# Shaping a minibinder against ribonuclease VapC

The target was VapC from Phyllobacteriaceae, a ribonuclease of a family known from bacterial toxin–antitoxin systems. Its binding site combined acidic, basic and hydrophobic side chains on several helices and neighbouring loops.

Target sequence: MVIDASVAVPWLIETPFSASARRVRPALLLAPSLLLVETTNVLLRYVKIAGALPEPIASRLATLERVIGTFVDDRELLRSATDIAMDNNHKIYDCLYLALSLERGEPLATADRRLAALAEKLGVSVELVVAE

Starting binder, 73 residues: DDDDDDDDDDEKLKKLLKEILKIADEMIKAGASKKEIYETAIELYDKNGYNNRPDFVLFMALAHPVIKALLNQ

In silico complex, binder last:
């Protein structure tokens, strides 16, 4: 199972997606290393706008790294992700997740309906995380 | 320049957040469900052309505690 920031952030801070995201618990979780950067940026901007988080950002990121068994270096995915981005006129950041799912034959979990639609178009099975 | 930088992206997100919180307050007064309010927030985000997936989850994370507080009034 590949996951993106729209699943990982709901694990770390409470959102309407958090109950659905917590049910995403297969034996193996995968992500591009980009996930750590995207998640960090969301948490930093959340603190800037909302004022604080109860737990430090570093503690939350350490939890994420422990839960995800395998991070794949973005450099290993870039060629495939670039082809997907060009062929579908889609952002490279999202295409790294799709490239990983295709390379490993793994489904994608996401709360982003646009990414889910592109994944399905490419033959990637999707576990859609929903607001509850 | 009237075009944006990184600080202006946060200002756009804050403006969208204020808009959805006003709509949510009206929907709550009209008897709308929690599910209907969050689906409206998702649709509003999508219609504003924000195609940044991390910004989407940030927006929903910022809206969540305030919508919950409004629902508990």

All structures and binding effects described here were computed, not measured. Each round tested replacements in the working design, the best binder up to that point.

## The face of binder helix 3

Round 1 combined Asp9→Tyr + Glu39→Tyr + Val57→Trp. Asp9 had grazed target Arg45, Glu39 had formed a salt bridge with target Arg113, and Val57 had rested on target Ser6, Val9, Pro10 and Val42. If these replacements were made, binding would probably be severely compromised, so they were dropped. Tyr39 traded the salt bridge for a hydrogen bond to the backbone of target Ala131. Trp57 reached toward target Phe17, Ala111 and Asp112, while binder Arg53 lost its bridges to target Asp4 and Asp94. The bulky ring may have displaced that arginine, although no replacement was tested separately.

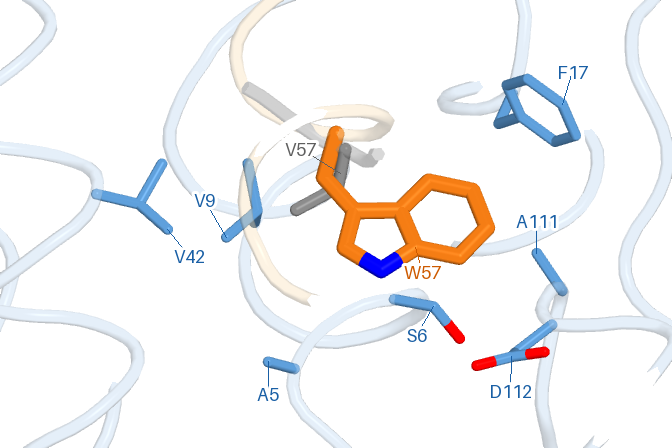
Val57→Trp near target Ser6, Val9, Phe17 and Val42, with the old side chain gray, the new one orange and target residues blue. Here and below, any dashes link polar atoms that lie close in one sampled model; the text counts only contacts that most of the models share.

Round 2 tried Ala61→Ile, where the alanine had touched target Ile13 and Tyr46. Carrying it, the binder was predicted to be greatly impaired in binding. Ile61 added target Val9, but binder Pro54 lost target Glu38 and binder Val57 lost target Pro10. A larger side chain probably shifted the helix in its seat.

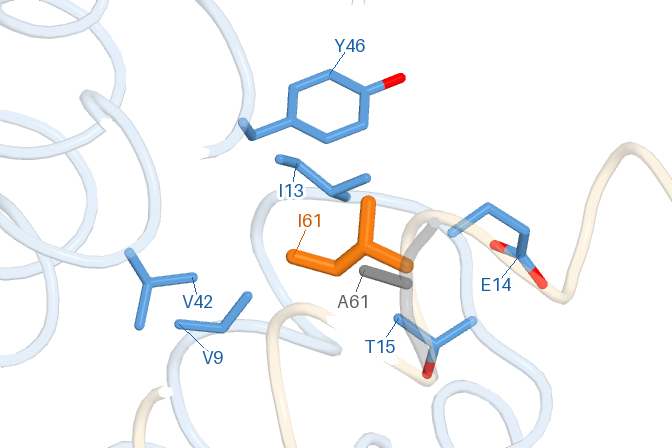
Ala61→Ile beside target Val9, Ile13 and Tyr46.

Round 3 made Leu62→Phe, at a leucine lying against target Tyr46, Ile49 and Ala50. Versus the working design, this variant was probably much the weaker binder. Phe62 kept those partners, but binder Arg53, Pro54 and Val57 each lost packing, suggesting that the rigid ring fitted only at its neighbours' expense.

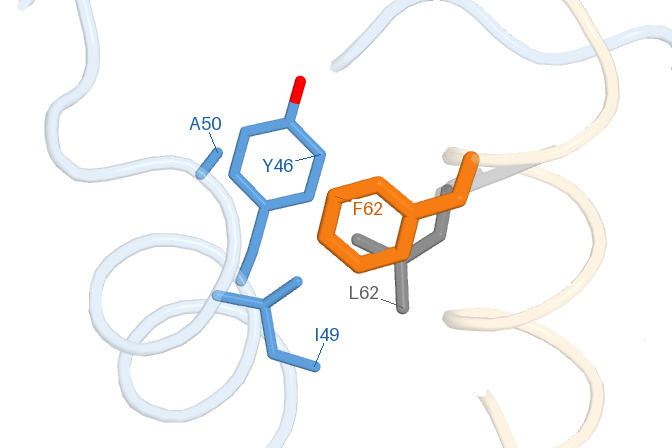
Leu62→Phe beside target Tyr46, Ile49 and Ala50.

Round 4 joined Asp10→Gln + Arg53→Val + Val57→Phe. Asp10 had paired with target Arg45 and Lys48, Arg53 with target Asp4, Glu38 and Asp94, and Val57 had sat by target Val9 and Val42. The binder ended up binding worse in the prediction. Gln10 and Val53 made no salt bridges, and Phe57 left target Val42 for Phe17 and Ala111. Lost charge pairing was a plausible cause, inseparable here from the added bulk.

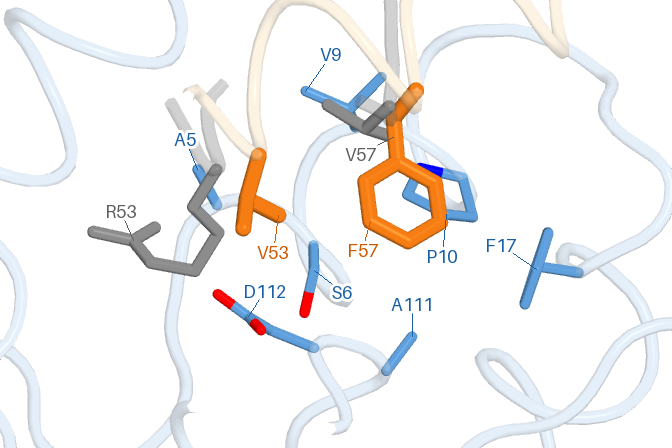
Arg53→Val + Val57→Phe near target Ser6, Val9, Phe17 and Asp112.

Round 5 paired Ala61→Asn + Leu62→Val, changing residues that had flanked target Tyr46. Relative to the working design, the pair made the modelled interaction far weaker. No reliable bound arrangement emerged. A polar amide and a shortened, β-branched side chain could each have spoiled this hydrophobic patch.

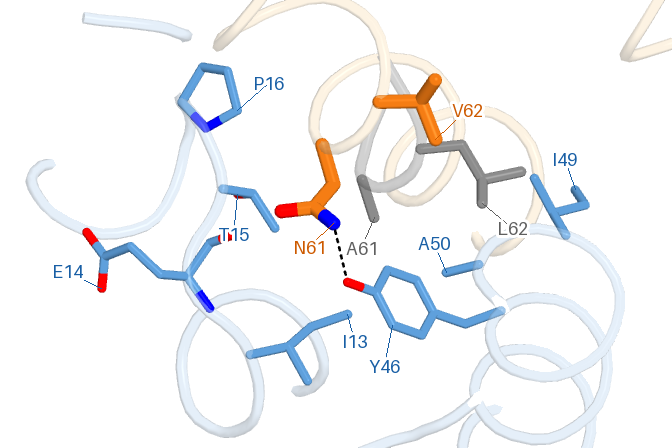
Ala61→Asn + Leu62→Val with target Ile13, Tyr46, Ile49 and Ala50.

## Toward the end of helix 3

Round 6 tested His64→Asn, where the histidine had lain along the target loop of Glu14, Thr15 and Pro16. Introducing it lowered the predicted affinity. Asn64 no longer reached target Glu14, and binder Val57 lost some packing. The small amide probably covered the loop less well than a ring.

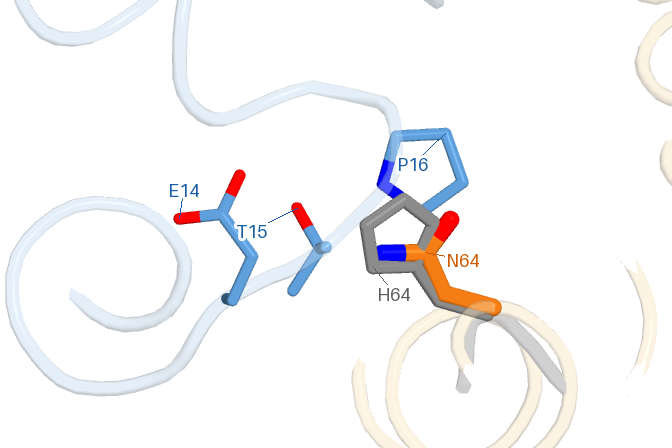
His64→Asn against target Glu14, Thr15 and Pro16.

Round 7 combined Tyr50→Met + Leu62→Tyr. Tyr50 had only brushed target Arg114, whereas Leu62 had packed against target Tyr46, Ile49 and Ala50. With both in place, binding would probably be badly compromised. The binder's placement was too uncertain to interpret. The result echoed that of Phe62, though Met50 may have contributed.

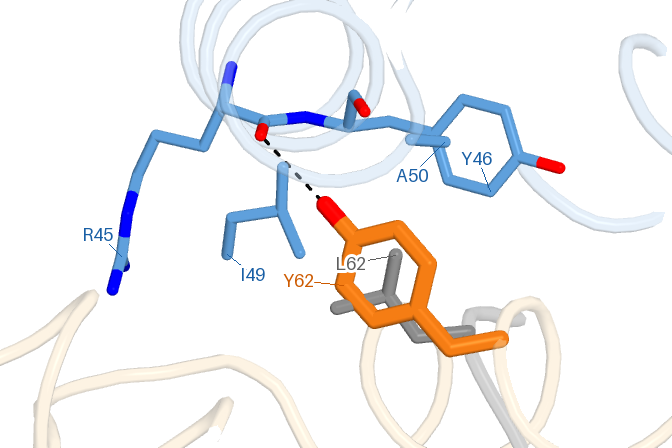
Leu62→Tyr with target Arg45, Tyr46, Ile49 and Ala50.

Round 8 brought Asp9→Lys + Pro65→Leu to the still unchanged starting binder. The old residues had skimmed target Arg45 and Tyr46, respectively. Carrying the pair, the binder was predicted to be improved in binding, and it became the working design. Both new side chains stayed peripheral; binder Asn51 gained packing on target Arg114, while binder Asp10 lost its bridge to target Lys48. These contacts explained little. Removing a proline, which lacks the backbone NH used in helical hydrogen bonding, may have steadied helix 3.

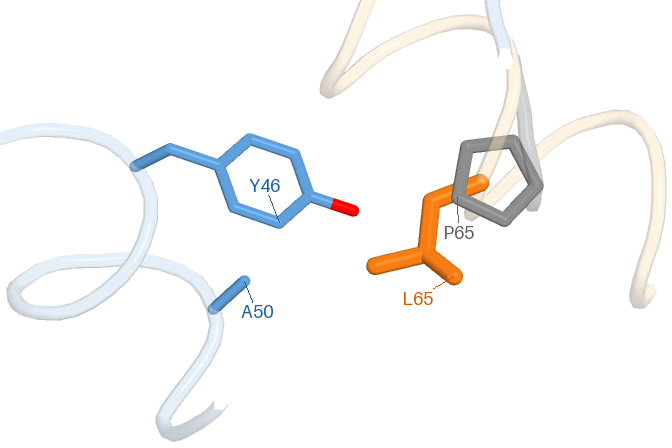
Pro65→Leu near target Tyr46 and Ala50.

Round 9 tried His64→Tyr, again at the histidine facing target Glu14, Thr15 and Pro16. Versus the working design, this variant was probably a far stronger binder, and it was carried forward. Tyr64 kept the same partners; elsewhere, binder Asp6 gained a hydrogen bond to target Asn41 and binder Ile42 packed on target Phe17. A broader ring likely covered the loop better, consistent with the decline seen with asparagine.

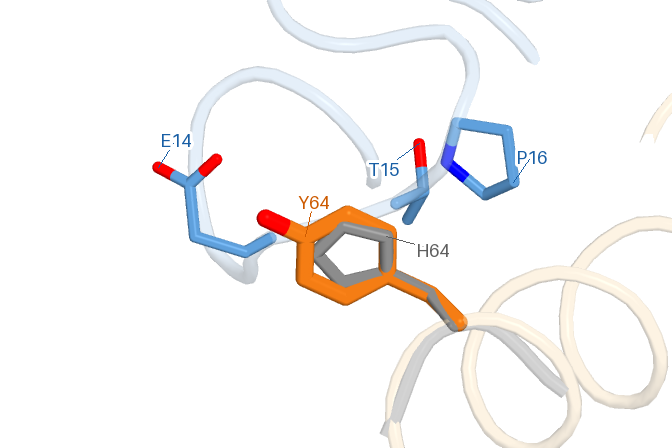
His64→Tyr against target Glu14, Thr15 and Pro16.

## Helix 3 and its supporting helices

Round 10 made Met60→Ile, at a methionine resting on target Pro16 and Phe17. The binder was computed to end up binding much worse. Ile60 exchanged target Pro16 for Thr15, and binder Glu39 lost its bridge to target Arg113. Methionine's long, flexible chain probably followed this surface better than a branched one could.

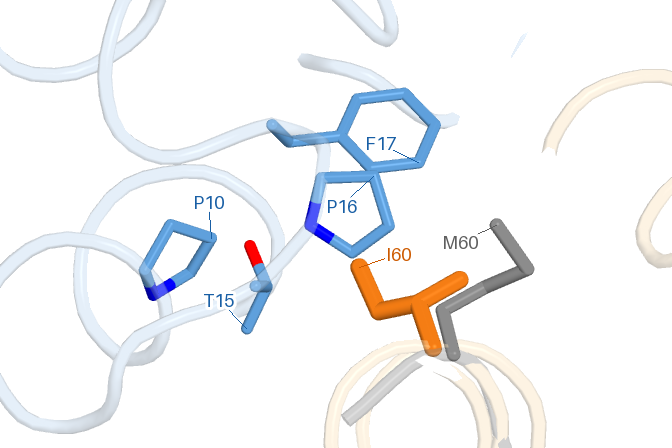
Met60→Ile near target Thr15, Pro16 and Phe17.

Round 11 combined Asp25→Ser + Leu58→Pro. Asp25 had made no lasting target contact, while Leu58 had nestled against target Val42, Arg45 and Tyr46. Relative to the working design, the predicted interaction became far weaker, with no trustworthy docked structure. Proline was the likelier cause, since it would both remove packing and distort the helix.

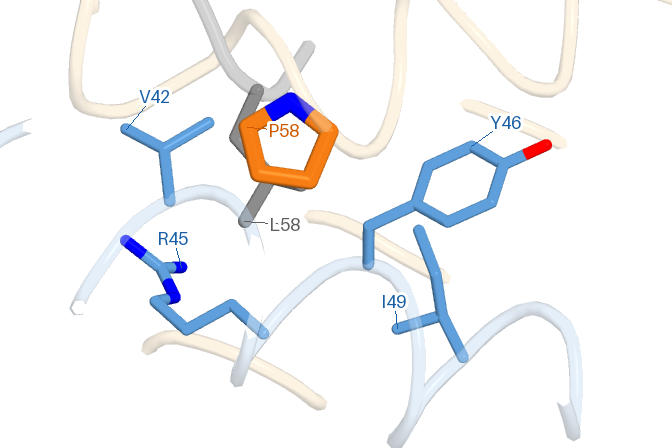
Leu58→Pro with target Val42, Arg45, Tyr46 and Ile49.

Round 12 joined Leu13→Ile + Glu43→Asp + Leu65→Lys. Leu13 had grazed target Arg45, Glu43 had lacked a steady partner, and Leu65 had brushed target Tyr46 and Ala50. Introducing the set raised the predicted affinity, and all three were kept. Only Lys65 made a firmer contact, packing on target Ala50. Lysine can lay its hydrocarbon stem on a surface while its charge stays in water, which may have suited this edge, but its share of the gain was unknown.

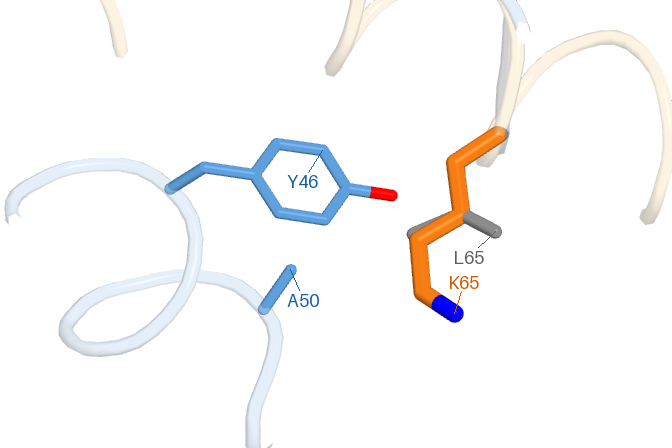
Leu65→Lys near target Tyr46 and Ala50.

Round 13 tested Val57→Ile, the valine then touching target Ser6, Val9 and Val42. If this replacement were made, binding would probably be about the same, so valine stayed. Ile57 added target Ala5, while binder Arg53 lost its packing on target Ser6. The pocket seemed to tolerate slight growth without rewarding it.

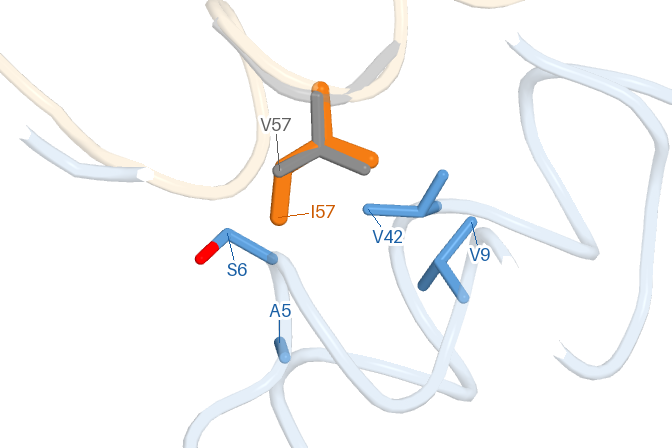
Val57→Ile among target Ala5, Ser6, Val9 and Val42.

## The loop before helix 3 and the Tyr46 patch

Round 14 paired Asn51→Thr + Ala61→Ile. Asn51 had hydrogen-bonded to target Lys91 and Arg114, and Ala61 by then touched only target Tyr46. Carrying both, the binder was predicted to be impaired in binding. Thr51 lost the hydrogen bond to target Arg114. Ile61 reached target Val9 and Ile13, but binder Leu58 left target Val42, again suggesting crowding.

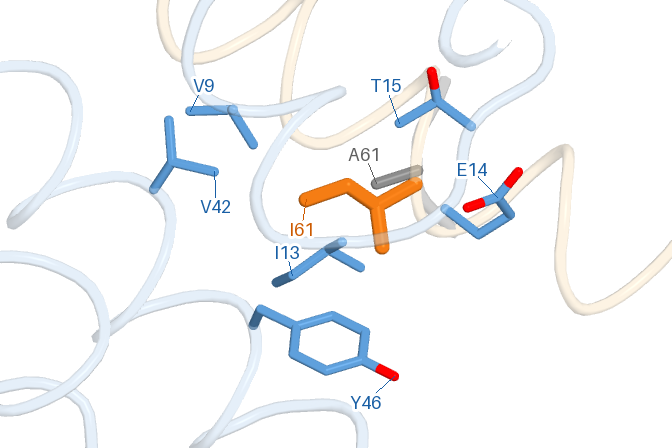
Ala61→Ile among target Val9, Ile13, Val42 and Tyr46.

Round 15 combined Asn51→Thr + Lys65→Pro, replacing the link to target Lys91 and Arg114 and the residue on target Ala50. Versus the working design, this variant was probably the weaker binder. Thr51 held only target Lys91, and Pro65 merely skimmed target Tyr46. Either the shorter polar side chain or the restored proline could have been responsible.

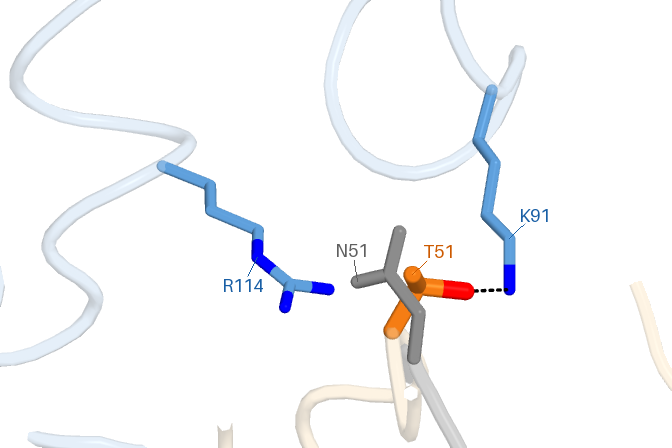
Asn51→Thr near target Lys91 and Arg114.

Round 16 applied Ala61→Ile alone, at the alanine against target Tyr46. The binder ended up with worse predicted binding. Ile61 again gained target Val9 and Ile13, while binder Leu58 lost target Val42 and binder Lys65 moved from target Ala50 to Tyr46. Extra contacts at one position apparently did not repay disturbing the helix.

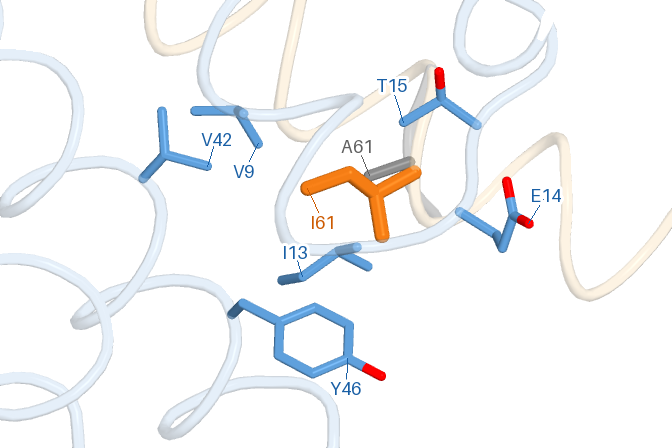
Ala61→Ile with target Val9, Ile13, Val42 and Tyr46.

## What the target asked of a binder

The best design came from round 12 and differed from the start by Asp9→Lys + Leu13→Ile + Glu43→Asp + His64→Tyr + Pro65→Lys. It was predicted to bind far better than the starting binder, through a confidently modelled interface.

Final binder: DDDDDDDDKDEKIKKLLKEILKIADEMIKAGASKKEIYETAIDLYDKNGYNNRPDFVLFMALAYKVIKALLNQ

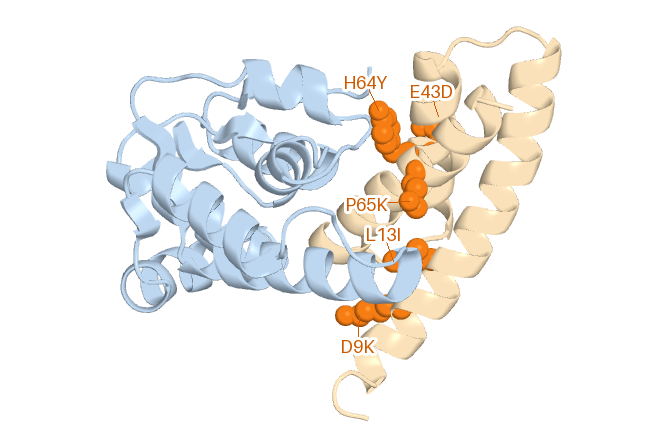
The whole final complex, with the target pale blue, the binder pale orange and side chains that differ from the start as orange spheres.

The predictions favored a closely fitted helix 3: valine or isoleucine at binder position 57, leucine at 58 and 62, flexible methionine at 60 and small alanine at 61. Tyrosine at 64, against target Glu14 to Pro16, gave the clearest single gain, and lysine at 65 appeared to suit the rim.

Around that core, the favored design kept binder Arg53 among the target's acidic residues, binder Asn51 against target Lys91 and Arg114, and binder Asp6, Asp7, Asp10 and Asp55 facing target Arg45 and Lys48, though none was tested alone. The predictions argued against isoleucine at 60 or 61, asparagine at 64 and aromatic rings at 62. On the evidence of combined replacements only, they also disfavored rings at 57, proline at 58 or 65, and removal of the charge pairs.